# Tuning a nanobody against a DUF2750 protein

The target is a DUF2750 domain-containing protein from Massilia sp. Root335.

Target sequence: MIDTEQVKAVVRLPAPQRYEYFVKRVAATGTVWGLYRNGWALAKKDDGTLVFAMWPDREFARLCAEFEWDGYEPHAFALDELLGELLPQLQQDGLVPGIFRTPGSKGVMPTPGLLRVDLEDELRSLDA

Starting nanobody, numbered sequentially along the chain: QVQLQESGGGLVQAGGSLRLSCAASEHTDSIDVVGWFRQAPGKEREFVAAIFLDIDLDYYADSVKGRFTISRDNAKRTQYLQMSSLKPEDTAVYYCAAVLRKLTVDGLNSKAYWGQGTQVTVSS

This is the structural model for those sequences.
């Protein structure tokens, strides 16, 4: 359970550090968060590429729902589902994951393959 | 129904300062978030700053961090945007926004309200 002071400290980090936080927290908890309302929340890059937004905790997703995705609710899914189902689907469909965006700062947008590698590396480090 | 009214816009030279105000009409619902957005001609509206009142978090877009400060006087139902070190790129119509939240039998419900906008023009 993340407390308010941790939320405030983490949300102010630059995007690369929020990416590192996402990888570590998701690997540790096994849980990923998105925003849902009759479908998962998507953003768009300047070139038109659709971006599947995801967050490392409920509270971070909630902050983004206040203006841009009004009416969406935070919904969790398992890291196993991210790795085994969602990332392959994003790759096939030409979408990219968008990691831990905030209302004023877009998140890192890795390829599905790079995100898989980073998450799997972190999982191995926890087992060591 | 809450009404929001911006004031304080105008013409200012680069490097200058300006303070925007946004007053909310009287209402019974609690305000959860107050914020400012801006829109330049031909561009989409973009986030500038917000205060998430439930967790006491003030947050800024990267483009204005360190130059702009959002604040609020709860007694006056007024939020402010203090802008300093202004650049021509800050030229836009500035909109205030508030999200009101109300607990009902269906749970928490929220609604965003927007002002009409105030023009800020930064000349070089």
């Amino acid at each position: 359970m993340i407390d308010t002071e941790q939320v405030k400290a983490v949300v102010r980090l630059p995007a690369p550090q929020r990416y590192e936080y996402f990888v570590k927290r998701v690997a540790a908890t096994g849980t990923v968060w998105g925003l849902y309302r009759n479908g998962w929340a998507l953003a768009k890059k300047d070139d038109g590429t659709l971006v599947f937004a995801m967050w490392p905790d409920r509270e971070f997703a909630r902050l983004c729902a206040e203006f841009e995705w009004d009416g969406y609710e935070p919904h969790a899914f398992a890291l196993d589902e991210l790795l085994g189902e969602l990332l392959p689907q994003l790759q096939q469909d030409g979408l990219v994951p968008g990691i831990f965006r905030t209302p004023g700062s877009k998140g890192v947008m890795p390829t599905p393959g790079l995100l898989r590698v980073d998450l799997e590396d972190e999982l191995r480090s926890l087992d060591a | 129904q809450v009404q929001l009214q911006e004031s304080g816009g105008g013409l200012v030279q680069a490097g200058g300062s300006l303070r925007l105000s946004c007053a909310a009409s009287e209402h019974t619902d609690s305000i959860d978030v107050v914020g400012w957005f801006r829109q330049a001609p031909g561009k989409e509206r973009e986030f500038v700053a917000a205060i998430f009142l439930d967790i006491d978090l003030d947050y800024y877009a990267d483009s204005v961090k360190g130059r702009f400060t959002i604040s609020r006087d709860n007694a006056k139902r007024t939020q402010y945007l203090q802008m300093s070190s202004l650049k021509p790129e800050d030229t836009a119509v500035y909109y205030c926004a508030a999200v009101l939240r109300k607990l009902t039998v269906d749970g928490l419900n929220s609604k965003a309200y927007w002002g009409q906008g105030t023009q800020v023009t930064v000349s070089s």

Every structure and binding effect here is computed, and none has been measured.

1. Is V to A at position 33, in CDR1, likely to make the binder stickier? Yes, likely stickier. Valine touches the target's E66 and F67, while alanine keeps only F67. The binder's A50 and F52 now reach F67 too, and its F37 meets the target's E68, suggesting that a smaller side chain lets the surfaces settle together. Although the binder's D58 loses its salt bridge to the target's R12, this variant becomes the reference.

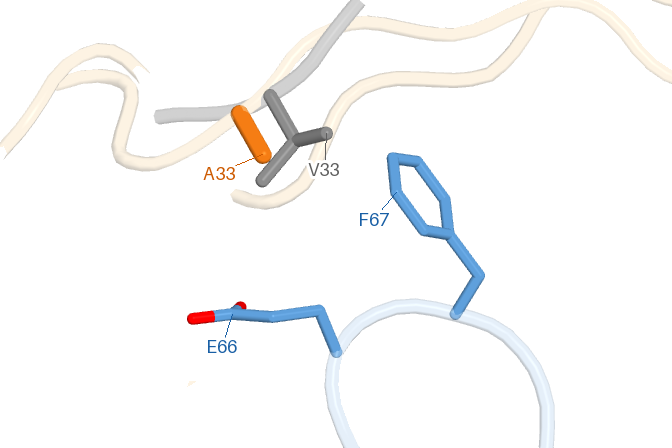
V to A at position 33 beside the target's E66 and F67, with the old side chain gray, the new one orange and target residues blue. Here and below, any dashes link polar atoms that lie close in one sampled model; the text counts only contacts that most of the models share.

2. What verdict describes the predicted effect on binding of F to H at position 52 (CDR2) with A to Y at position 97 (CDR3)? Decline, and a steep one, with no reliable bound structure. In the reference, F52 rests against the target's L63, E66 and F67, and A97 touches F67. Histidine is more polar and tyrosine much bulkier, so either could spoil that fit.

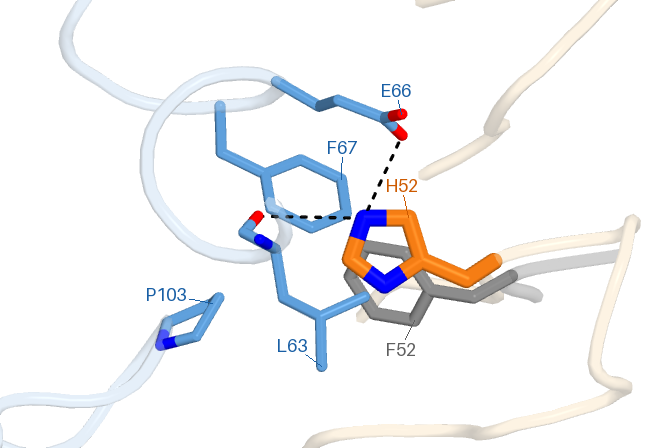
F to H at position 52, with the target's L63, E66, F67 and P103.

3. Does G to L at position 35, in CDR1, leave less predicted affinity than the reference has? Yes, far less. Glycine only grazes the target's F67, and with leucine no convincing complex emerges. The apparent gap may be space that the ring needs.

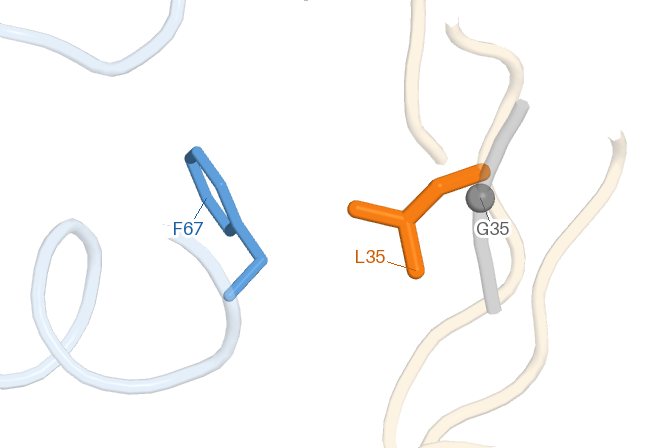
G to L at position 35, near the target's F67.

4. Is S to K at position 110, in CDR3, predicted to bind more tightly? Yes, and it becomes the reference. Serine just brushes the target's D70, whereas lysine forms a salt bridge with its E66, despite lying near its positive R62. The binder's R45 also pairs with the target's E68, and A33 reaches E66. Positive charge seems to suit this acidic stretch.

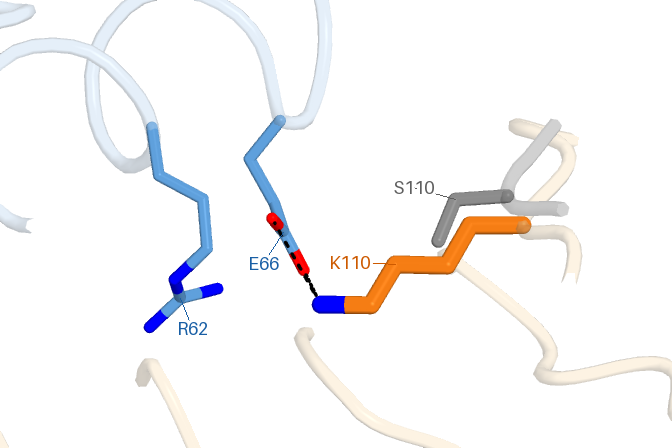
S to K at position 110, with the target's R62 and E66.

5. Does D to E at position 54, in CDR2, improve modelled recognition of the target? No, recognition worsens. Aspartate sits near the target's negative E59 but forms a salt bridge with its R62. The longer glutamate loses that bridge and lies near the target's E66, so it probably meets repulsion with nothing in return.

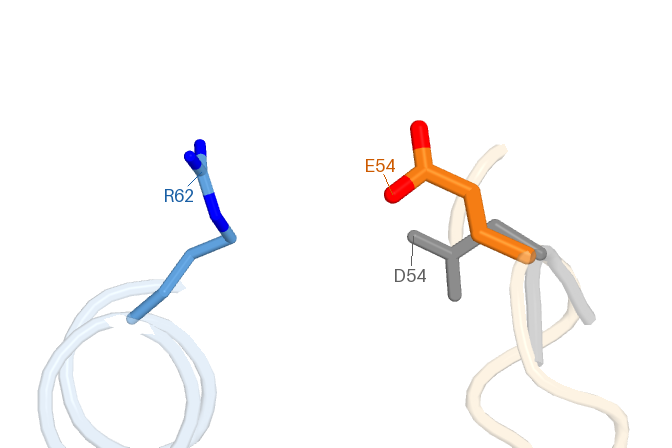
D to E at position 54, beside the target's R62.

6. Is L to V at position 57, in CDR2, likely to make the binder stickier? No, likely much less sticky. Leucine nestles against K8 and V11 on a target helix, and the valine variant finds no dependable placement. Both are hydrophobic, so leucine's reach or shape probably matters.

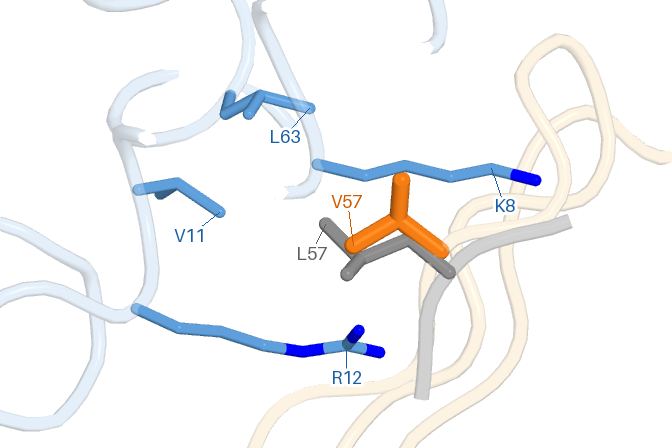
L to V at position 57, with the target's K8, V11, R12 and L63.

7. What is the expected effect on binding of G to Y at position 35 with D to N at position 56 (CDR2)? Decline, by a wide margin. Asparagine keeps aspartate's backbone hydrogen bond to the target's K8. Tyrosine presses on the target's F67, but the binder's A33 loses both E66 and F67. Crowding is plausible, though this step cannot separate the substitutions.

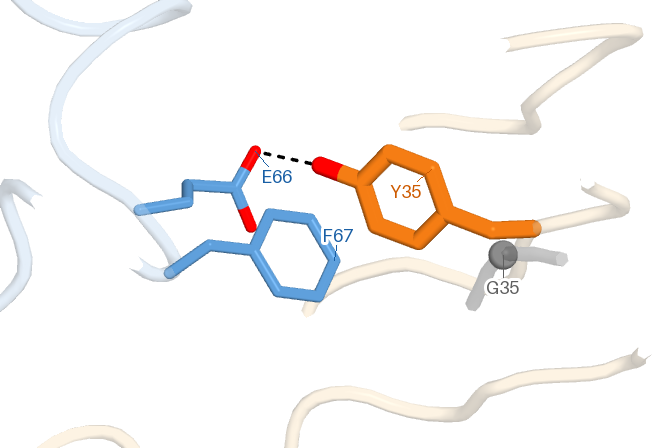
G to Y at position 35, with the target's E66 and F67.

8. Does D to W at position 54 retain less predicted affinity than the reference? No, about the same, and the reference stays. Tryptophan trades the salt bridge with the target's R62 for packing along E59, R62 and L63. The binder's D32 takes over that bridge, while its F37 and R45 lose the target's E68. Gains and losses appear to cancel.

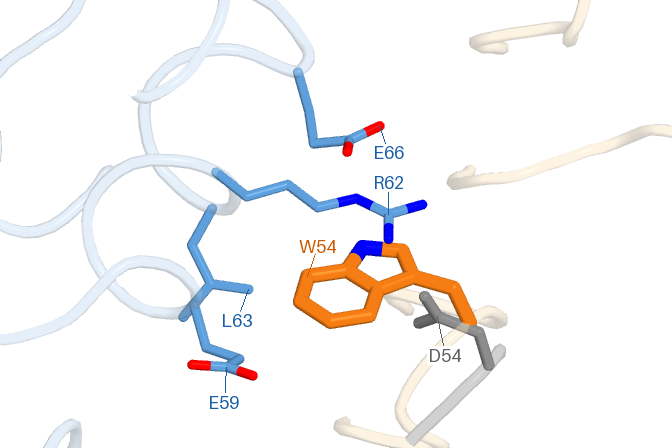
D to W at position 54, among the target's E59, R62, L63 and E66.

9. Is L to A at position 57 with K to R at position 110 predicted to bind more tightly? No, binding is far weaker in the model, which gives no trustworthy complex. In the reference, leucine covers the target's K8 and V11, and lysine pairs with its E66. Given step 6, shortening leucine could be enough to explain this, leaving arginine's effect unknown.

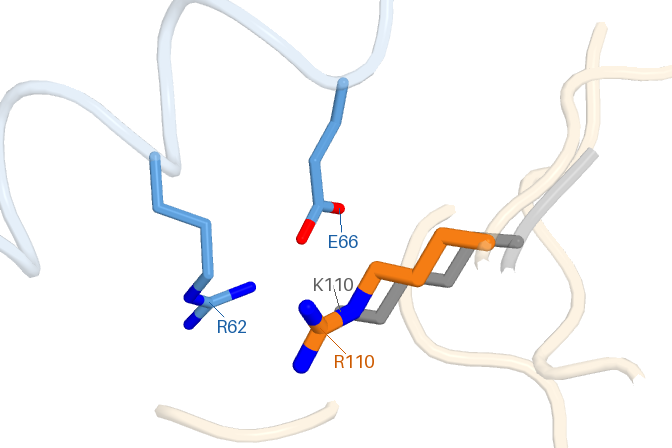
K to R at position 110, with the target's R62 and E66.

10. Does A to K at position 33 improve computed recognition? No, it worsens sharply. Lysine keeps alanine's contacts with the target's E66 and F67 and adds a salt bridge to E66. However, the binder's F52 loses E66 and its R45 loses the bridge to E68. Size seems to matter more here than charge.

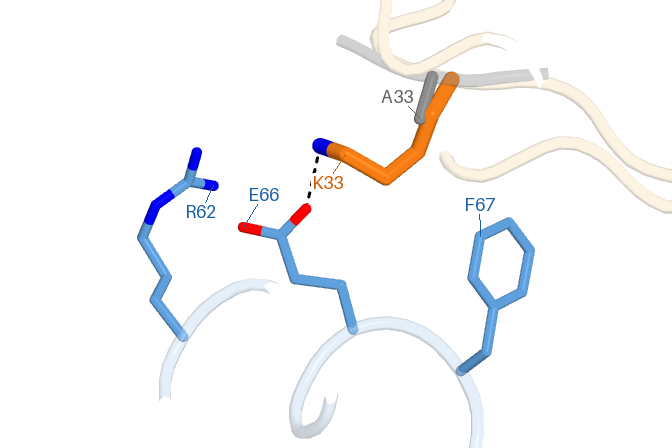
A to K at position 33, with the target's R62, E66 and F67.

11. Is G to Y at position 35, on its own, likely to make the binder stickier? No, likely far less sticky. Tyrosine again leans on the target's F67, while the binder's A33 loses E66 and F67 and its F37 loses E68. Tyrosine alone thus suffices for a drop like that in step 7, and, like leucine, it probably takes up too much room.

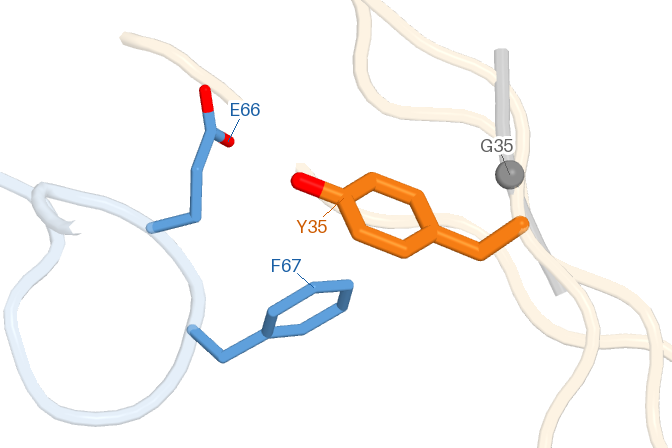
G to Y at position 35 alone, beside the target's E66 and F67.

12. Which word sums up the predicted effect on binding of D to N at position 32, in CDR1? Improvement. Aspartate puts a negative charge beside the target's E66, whereas neutral asparagine hydrogen bonds to it. The binder's R101 now bridges to E66, though close to the target's R62, and K110 shifts to the backbone of the target's A65. Relief of repulsion is the likely reason, and this becomes the reference.

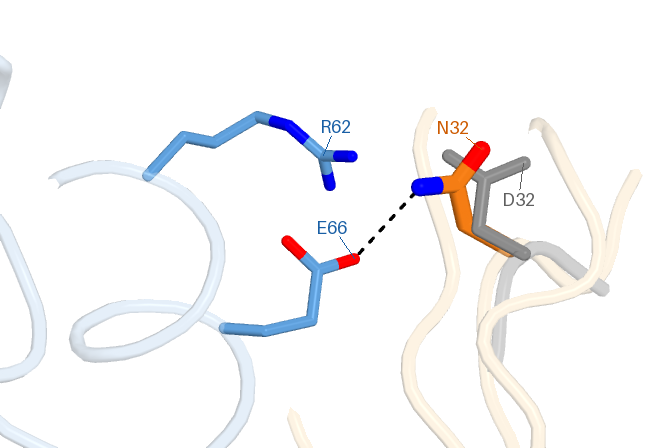
D to N at position 32, with the target's R62 and E66.

13. Does A to Y at position 33 leave less predicted affinity than the reference has? Yes, much less. Tyrosine touches the target's E66 and F67 as alanine does, but the binder's A50 and F52 lose F67 and its F37 loses E68. The large ring appears to prop the surfaces apart.

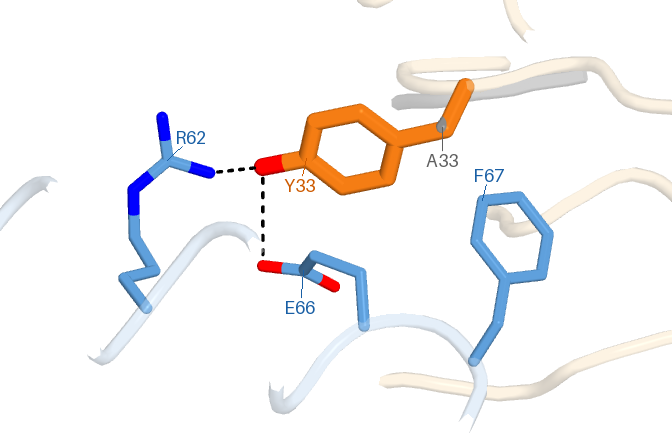
A to Y at position 33, with the target's R62, E66 and F67.

14. Is F to M at position 52 with V to W at position 99 (CDR3) expected to bind more tightly? No, much more weakly. Methionine keeps phenylalanine's contacts with the target's L63, E66 and F67. Tryptophan keeps F67 but loses valine's contact with E66, and the binder's F37 parts from F67 and E68. Added bulk may be responsible, but neither substitution is tested alone.

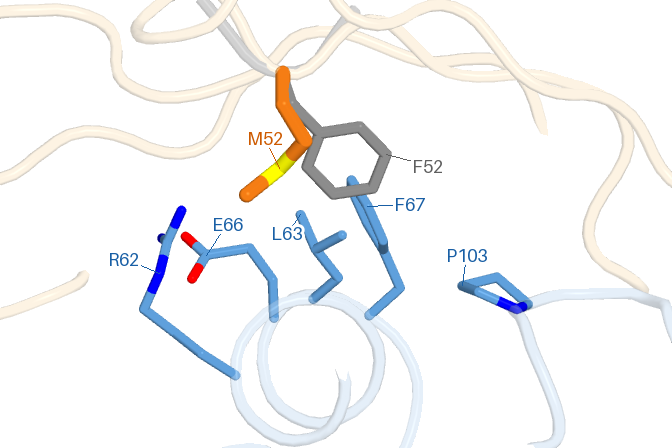
F to M at position 52, with the target's R62, L63, E66, F67 and P103.

15. Does A to Y at position 50 (CDR2) with A to S at position 97 improve predicted recognition? No, it worsens greatly. Both positions still touch the target's F67, but the binder's F52 no longer does, and its Y59 loses a hydrogen bond to the backbone of the target's V11. Tyrosine's size or serine's polarity could each be at fault.

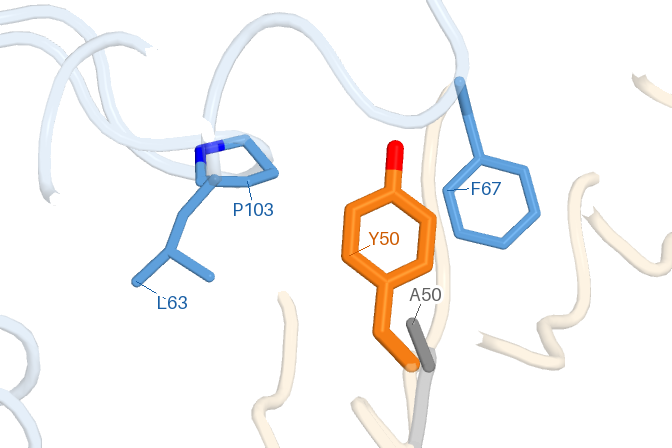
A to Y at position 50, with the target's L63, F67 and P103.

16. Is A to V at position 33, restoring the original residue, likely to make the binder stickier? No, likely much less sticky. Valine still meets the target's E66 and F67, but the binder's F52 loses F67, V99 loses E66 and F37 loses E68. Even a little extra bulk seems costly here.

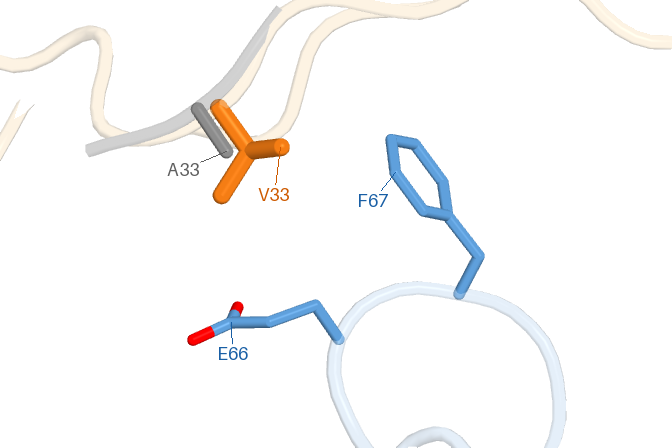
A to V at position 33, beside the target's E66 and F67.

17. What is the modelled effect on binding of N to E at position 109 with A to L at position 112, both in CDR3? Improvement, and both are kept. Neither residue at 109 holds a steady contact with the target. At 112, alanine only skims the target's F67, while leucine lies against F67 and D70. The binder's D62 also gains a backbone hydrogen bond with the target's G104. Leucine offers the more visible explanation, but the credit cannot be divided.

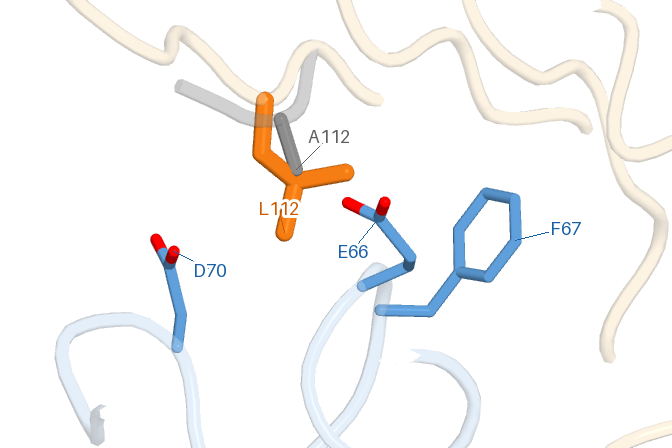
A to L at position 112, with the target's E66, F67 and D70.

The best design carries D to N at position 32, V to A at 33, N to E at 109, S to K at 110 and A to L at 112. It is predicted to bind far better than the start, with a confidently modelled interface.

Final sequence: QVQLQESGGGLVQAGGSLRLSCAASEHTDSINAVGWFRQAPGKEREFVAAIFLDIDLDYYADSVKGRFTISRDNAKRTQYLQMSSLKPEDTAVYYCAAVLRKLTVDGLEKKLYWGQGTQVTVSS

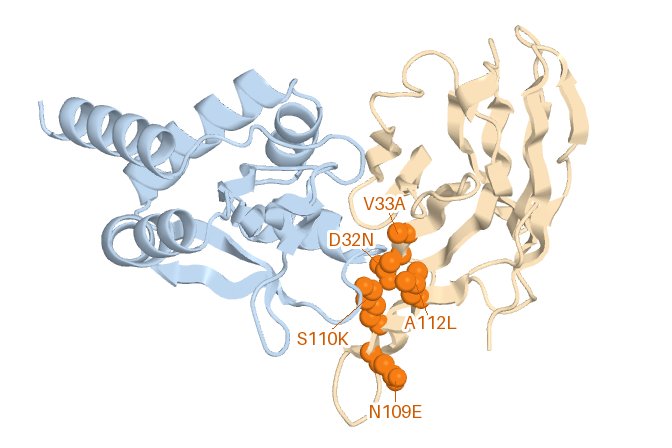
The final complex, with the target pale blue, the binder pale orange and side chains that differ from the start as orange spheres.

The predictions favor a roomy hydrophobic pocket for the target's F67, lined by the binder's A33, F37, A50, F52, A97 and V99, with L112 joining them. They prefer alanine at 33 and glycine at 35, since every larger residue tried at either position does worse.

Around the target's acidic E66 and D70, they favor neutral or positive partners: the binder's N32, R101 and K110, which finally bridges to D70. Facing the target's R62, position 54 accepts aspartate or tryptophan, but does worse with glutamate.

They also favor keeping the binder's L57 against the target's K8 and V11. The binder's Y59, F47 and D62, never varied, meet the target's loop from T102 to S105.

By these predictions, the things to avoid are crowding the F67 pocket, shortening L57 and placing negative charge beside the target's E66. An extra salt bridge is no guarantee, as the one from the binder's D58 to the target's R12 returns in many of the weakest predicted binders.